# Reading a nanobody interface, mutation by mutation

A tryptophan, with its broad aromatic ring, is the most distinctive residue at this site on a STAS/SEC14 domain-containing protein from Bacteroidota. The site is mostly helical, and the binder is a 117-residue nanobody. All structures here are modeled, and every effect on binding is a prediction drawn from them.

Target sequence: MKVSHTWIENNIMIEVQGKLDLKVLLEANAFMLTSPKFDLMSYQIFNFLEVESLDISHNEIKVFSMLQKGTMRWNNSVKIAMVAINPQIINGFGFYFSEMRLAGLECELFGNIDEALHWCTG

Starting nanobody: EVQLVESGGGLVQTGGSLRLSCTASGSNSNFVSMGWYRQVPGTQYELVAGIFRGRRIYYEDSVKGRFTISRDNAKNTLYLQMNSLKPEDTGMYYCAGVNSETVSYSWGQGTQVTVSS

Numbering is sequential along each chain, with no antibody scheme applied. At the start, the nanobody's CDR2 loop lies against that tryptophan, target Trp74, while CDR3 covers the helix around target Ala30. Every mutation is in the nanobody, and each variant is built on the running best and compared with it.

## 1. S33T and Y105K

Q: In CDR1, Ser33 grazes target Trp74. In CDR3, Tyr105 rests on target Leu26, Asn29, Ala30 and Leu67 and hydrogen-bonds to Thr71. What do S33T and Y105K do?

A: Predicted affinity decreases sharply, and no reliable pose emerges. A charged lysine probably suits this largely nonpolar patch poorly, though the threonine may contribute.

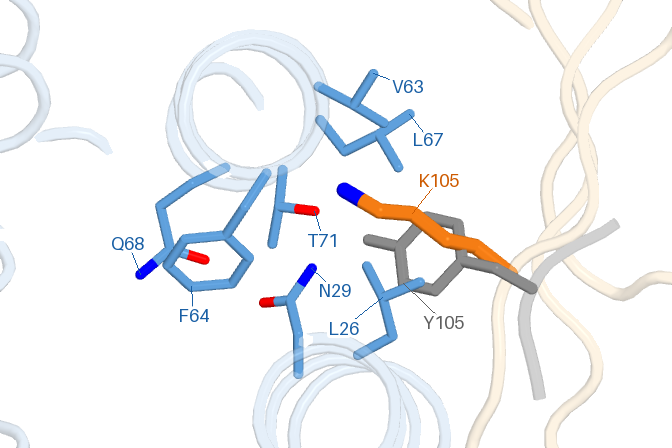
Y105K overlaid on the earlier pose near target Leu26, Asn29, Leu67 and Thr71, with the old side chain gray, the new one orange and target residues blue. In every panel, a dashed line is a polar contact in that particular model; some don't hold up in repeat predictions, and the text doesn't count them.

## 2. S33I and Y58Q

Q: Ser33 sits at the fringe of target Trp74, while Tyr58 in CDR2 lies against Arg73 and Trp74. How does S33I with Y58Q fare?

A: The variant is predicted to bind more weakly. Ile33 reaches target Leu33, and Gln58 keeps both neighbors while hydrogen-bonding to Arg73. However, nanobody Phe52 leaves target Leu33, and Tyr105 loses its bond to Thr71. The new bonds may not repay these disturbances.

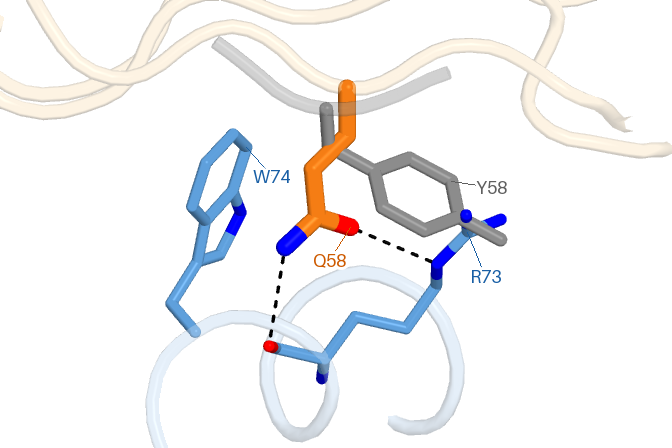
Y58Q beside target Arg73 and Trp74.

## 3. N99L and Y105I

Q: Asn99 in CDR3 only brushes target Thr34, and Tyr105 covers the Leu26 and Leu67 patch. What follows from N99L and Y105I?

A: This pair is far inferior by the score and yields no dependable pose. Isoleucine is nonpolar, so that property alone may be insufficient at 105, although Leu99 could also be responsible.

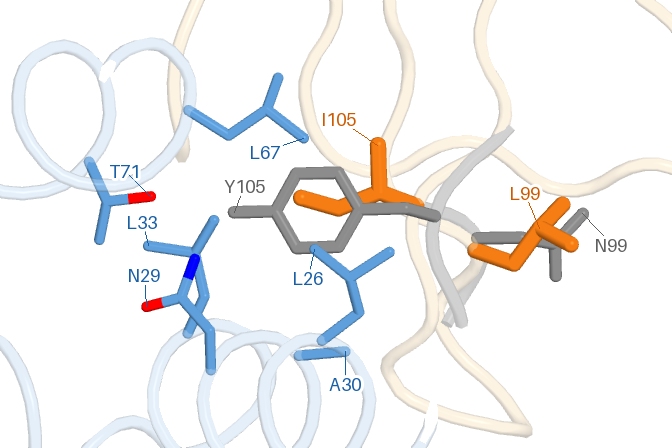
Y105I and N99L overlaid on the earlier pose near target Leu26, Ala30, Leu33 and Leu67.

## 4. R56V

Q: Arg56 in CDR2 lies against target Trp74 and hydrogen-bonds to its backbone. What happens with R56V alone?

A: Predicted affinity decreases greatly. Val56 makes no lasting contact and the pose shifts, with framework Tyr37 and Tyr45 leaving target Met66 and Tyr58 leaving Arg73. Arginine's reach and hydrogen bonding probably help hold the whole nanobody in place.

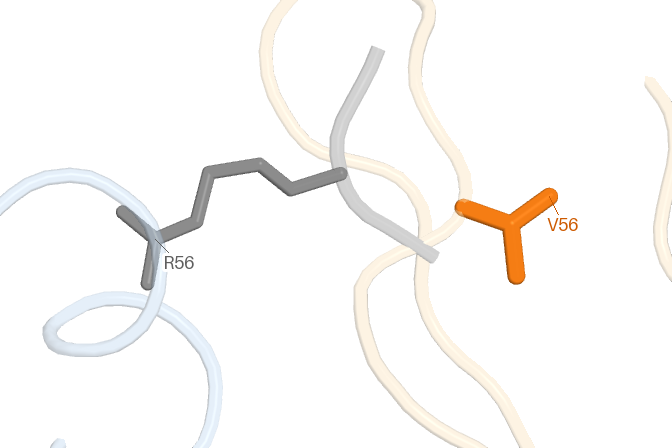
R56V with the old binder overlaid on the new pose, and no target residue near enough to draw.

## 5. F52Y

Q: Phe52 in CDR2 contacts target Leu33 and Trp74. What does the added hydroxyl of F52Y do?

A: The nanobody is predicted to bind more tightly, and this variant becomes the running best. Tyr52 keeps both contacts and also reaches target Asp39, forming a hydrogen bond. The gain likely comes from adding a polar partner while preserving the ring's fit.

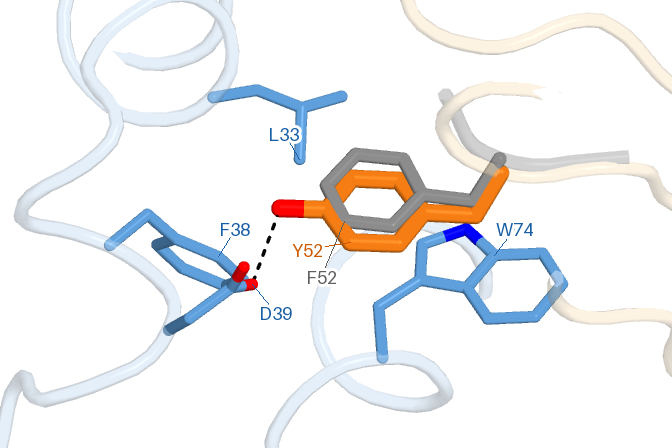
F52Y among target Leu33, Phe38, Asp39 and Trp74.

## 6. R53L and Y105V

Q: Arg53 in CDR2 hydrogen-bonds to the target backbone at Leu33 and Ser35, and Tyr105 still spans Leu26 and Leu67. What comes of R53L with Y105V?

A: The variant is predicted to bind far more weakly, and its placement is uncertain. Leucine's side chain cannot hydrogen-bond, and valine covers much less surface than tyrosine. Either loss could explain the result.

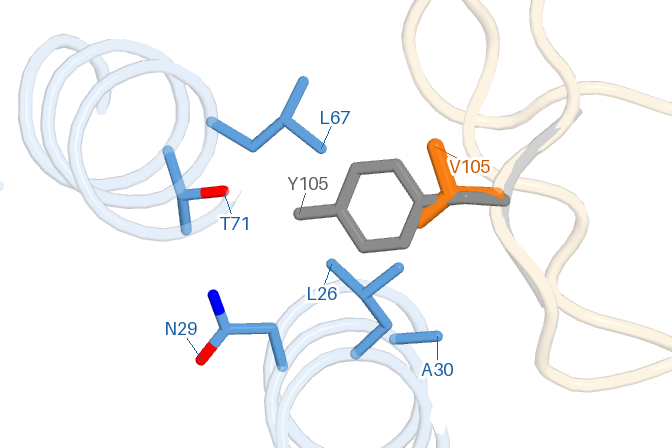
Y105V overlaid on the earlier pose near target Leu26, Asn29, Ala30 and Leu67.

## 7. S33L

Q: Nanobody Ser33 makes only glancing contact with target Leu33 and Trp74. How does S33L perform?

A: It is inferior by the score. The leucine settles against Trp74, and Tyr105 gains a hydrogen bond to target Asn29, so the contacts do not explain the decline. Together with variant 2, this hints that bulk is unwelcome here.

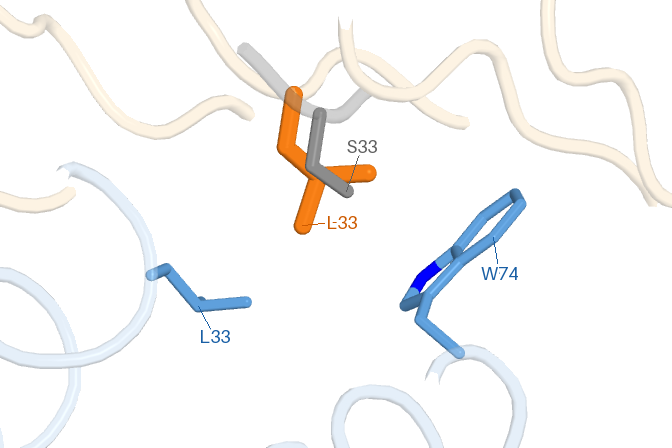
S33L near target Leu33 and Trp74.

## 8. G50D and S100Q

Q: Gly50 in CDR2 scarcely meets target Trp74, and Ser100 in CDR3 scarcely meets Thr34. What is the effect of G50D and S100Q?

A: Predicted affinity increases, and both mutations join the running best. Asp50 contacts Trp74, while Gln100 rests on Thr34 and hydrogen-bonds to its backbone. Tyr105 switches its bond from target Thr71 to Asn29. Both longer side chains plausibly close gaps, but their contributions cannot be separated.

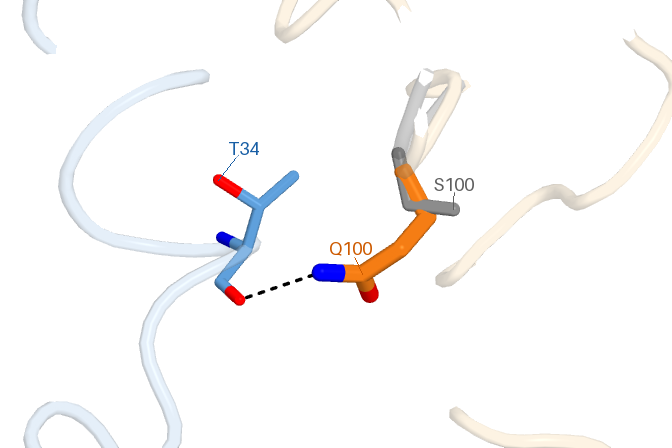
S100Q beside target Thr34.

## 9. G54A and Y105W

Q: Gly54 in CDR2 has no lasting target contact. Tyr105 touches target Leu26, Asn29, Ala30 and Leu67, with a hydrogen bond to Asn29. What about G54A with Y105W?

A: The pair is superior by the score and is carried forward. Trp105 keeps those interactions except with Ala30, while Ala54 stays clear of the target. Tyr52 trades target Asp39 for the Leu33 backbone, Arg53 adds a bond to the Thr34 backbone, and Arg56 forms a salt bridge with Asp39. The larger ring may fit better, or alanine may steady CDR2.

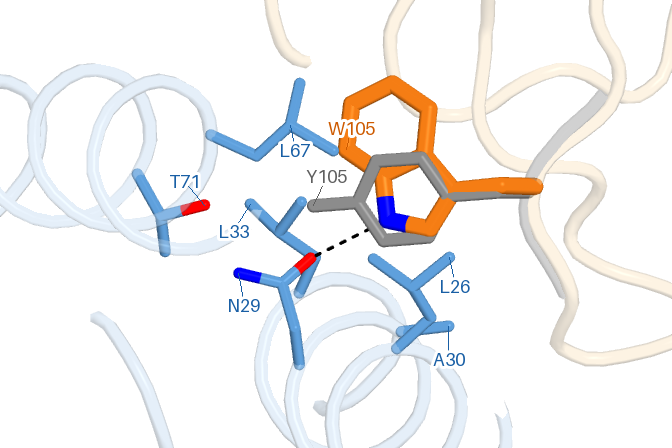
Y105W among target Leu26, Asn29, Ala30 and Leu67.

## 10. Y52I and R53L

Q: Tyr52 contacts target Leu33 and Trp74 and bonds to the Leu33 backbone. Arg53 bonds to the backbone of Leu33, Thr34 and Ser35. How do Y52I and R53L compare?

A: Predicted affinity decreases steeply, with no trustworthy pose. Neither new side chain can donate a hydrogen bond, which probably leaves this stretch of target backbone without partners.

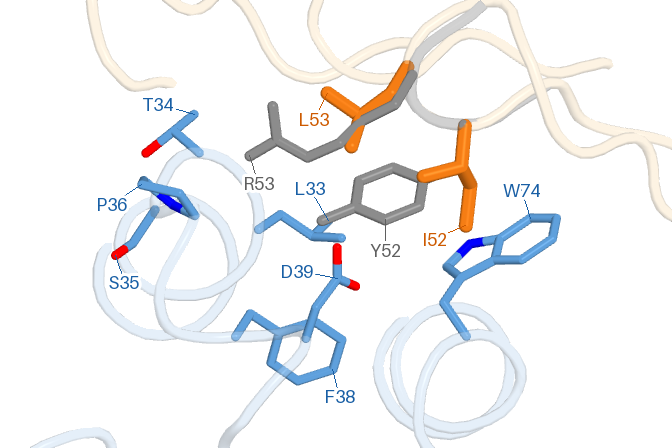
Y52I and R53L overlaid on the earlier pose near target Leu33, Thr34, Ser35 and Trp74.

## 11. Y52E and Y58I

Q: Tyr52 meets target Leu33 and Trp74, and Tyr58 meets Arg73 and Trp74. What results from Y52E and Y58I?

A: Binding is predicted to be much weaker. Ile58 keeps both neighbors. Glu52 still touches Trp74 but loses Leu33 and brings a negative charge close to target Asp39. Repulsion is a likely cause, though the smaller side chain at 58 may add to it.

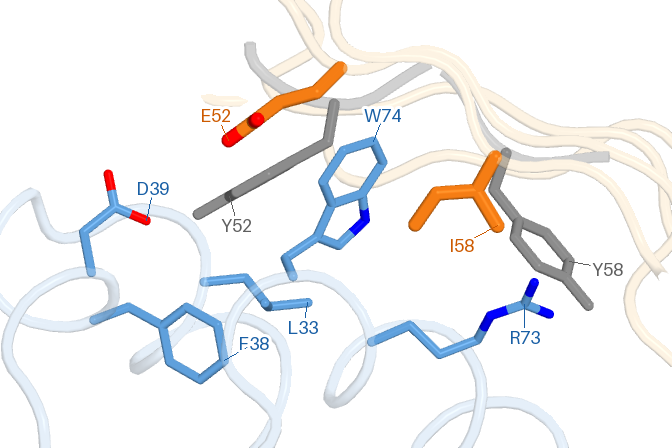
Y52E and Y58I near target Leu33, Asp39, Arg73 and Trp74.

## 12. D50W and Y58K

Q: Asp50 touches target Trp74, and Tyr58 lies on Arg73 and Trp74. Where do D50W and Y58K lead?

A: The variant is markedly inferior by the score. Trp50 extends to target Gly70 and Thr71 as well as Trp74, and Lys58 retains the old contacts. More contact need not help: tryptophan may crowd the site, and lysine places a positive charge beside Arg73.

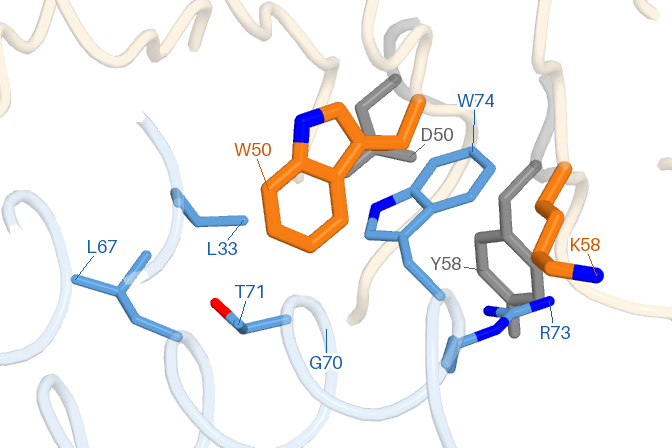
D50W and Y58K near target Gly70, Thr71, Arg73 and Trp74.

## 13. R53Y

Q: Arg53 hydrogen-bonds along the target backbone from Leu33 to Ser35. What does R53Y do by itself?

A: The nanobody is predicted to bind far more weakly and adopts a different pose. Tyr53 lands on target Leu26, Asn29, Ala30 and Leu33, bonding to Asn29. This single mutation suggests that arginine's ability to bridge several backbone carbonyls helps set the orientation.

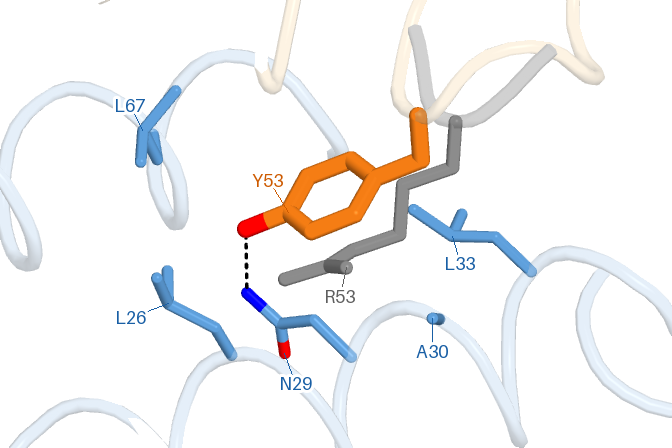
R53Y near target Leu26, Asn29, Ala30 and Leu33, with the old binder overlaid on the new pose.

## 14. V32Q and W105I

Q: Val32 in CDR1 rests on target Thr34. Trp105 contacts Leu26, Asn29 and Leu67 and bonds to Asn29. What follows V32Q with W105I?

A: There is a large decrease in predicted affinity, and no convincing pose. Every variant lacking an aromatic ring at 105 has ended this way. That points to the ring, although each also carries a second mutation.

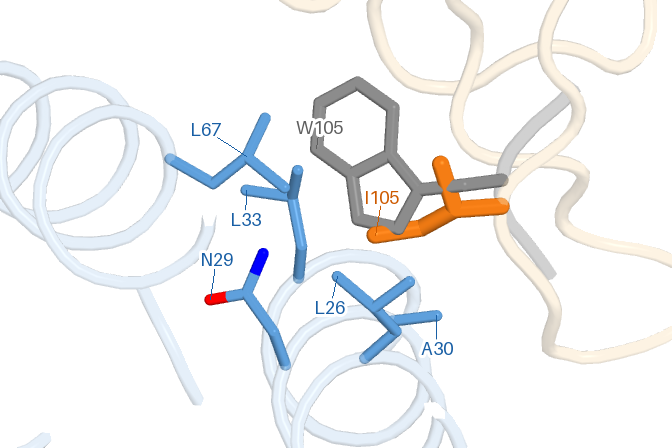
W105I near target Leu26, Asn29 and Leu67.

## 15. R56Y and Y58I

Q: Arg56 pairs with target Asp39 and lies against Trp74, while Tyr58 contacts Arg73 and Trp74. How do R56Y and Y58I fare?

A: They are far inferior by the score. Both new residues keep their packing partners, but the salt bridge disappears. Tyr52 turns from the target Leu33 backbone to Asp39, and Arg53 releases Thr34. As in variant 4, arginine seems hard to replace, though Ile58 may share responsibility.

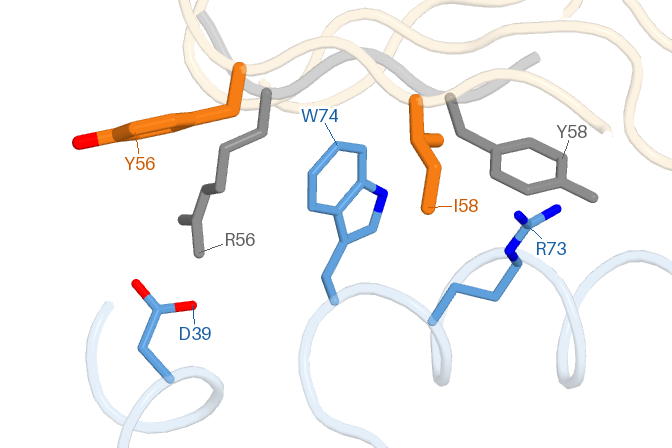
R56Y and Y58I near target Asp39, Arg73 and Trp74.

## 16. Y52I and Q100R

Q: Tyr52 contacts target Leu33 and Trp74, and Gln100 contacts Thr34, each with a hydrogen bond to the target backbone. What do Y52I and Q100R bring?

A: Predicted affinity decreases. Ile52 keeps only Trp74, and Arg100 merely skims Thr34. Nanobody Arg53 takes over the Asp39 salt bridge from Arg56 but lets go of Thr34. The lost backbone bonds and reduced packing are plausible causes.

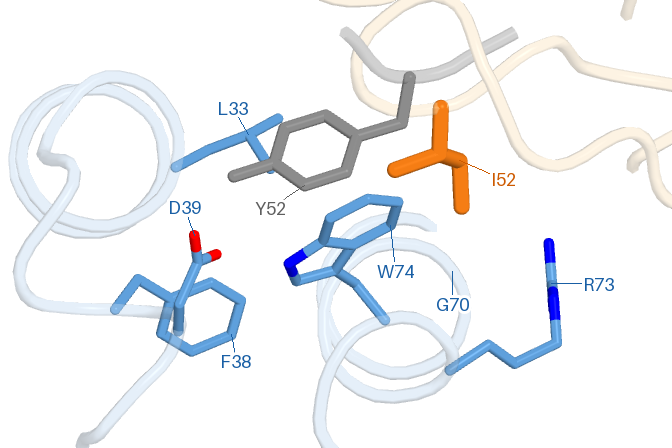
Y52I near target Leu33, Phe38, Asp39 and Trp74.

## 17. D50V and Y58W

Q: Asp50 and Tyr58 both lie against target Trp74, and Tyr58 also meets Arg73. What happens with D50V and Y58W?

A: This variant is predicted to bind much more weakly. Val50 and Trp58 keep the same neighbors, yet Tyr52 and Arg53 lose their bonds to the target backbone at Leu33 and Thr34, respectively. The altered shapes may nudge CDR2 out of position.

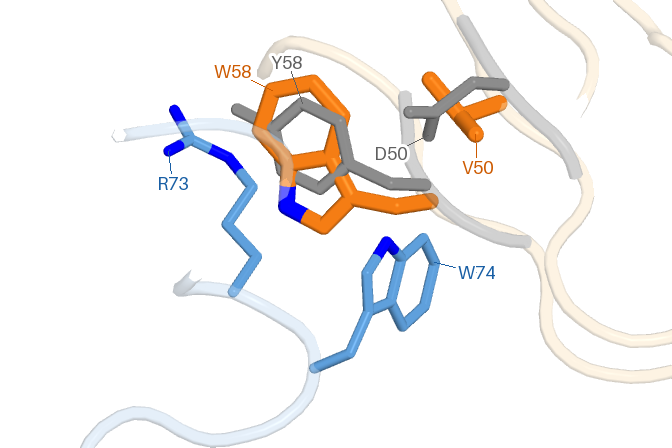
D50V and Y58W beside target Arg73 and Trp74.

## What this target wants

The best design overall is variant 9, carrying G50D, F52Y, G54A, S100Q and Y105W. It is far superior to the start by the score, and its interface is modeled with confidence.

Final nanobody: EVQLVESGGGLVQTGGSLRLSCTASGSNSNFVSMGWYRQVPGTQYELVADIYRARRIYYEDSVKGRFTISRDNAKNTLYLQMNSLKPEDTGMYYCAGVNQETVSWSWGQGTQVTVSS

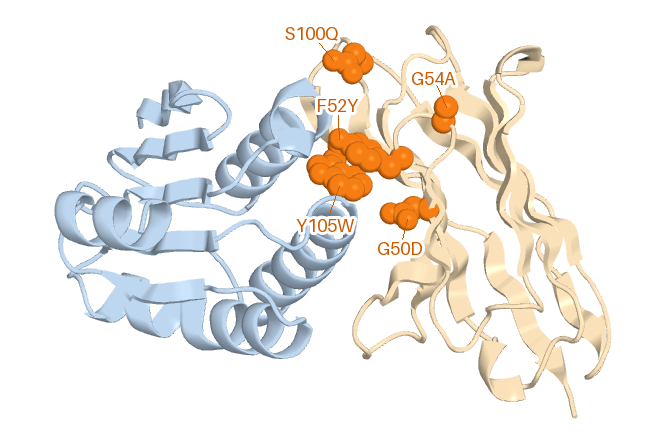
The final complex, with the target pale blue, the binder pale orange and side chains that differ from the start as orange spheres.

The predictions favor a CDR2 that surrounds target Trp74 while hydrogen-bonding to the backbone from Leu33 to Ser35. Single mutations give the clearest evidence: tyrosine at 52 for its ring and hydroxyl, arginine at 53 for backbone bonds, and arginine at 56 to reach Trp74 and Asp39.

Paired mutations suggest a large aromatic with a hydrogen-bond donor at 105, facing target Leu26, Asn29 and Leu67. They also support glutamine at 100 against Thr34, aspartate at 50 and tyrosine at 58. Framework Tyr37 and Tyr45 cover target Met66, though no variant tests them.

The predictions disfavor bulk at nanobody position 33, a negative charge at 52 beside target Asp39, and nonaromatic residues at 105. Replacing either CDR2 arginine at 53 or 56 is also costly, and added contacts do not reliably compensate for a disturbed fit.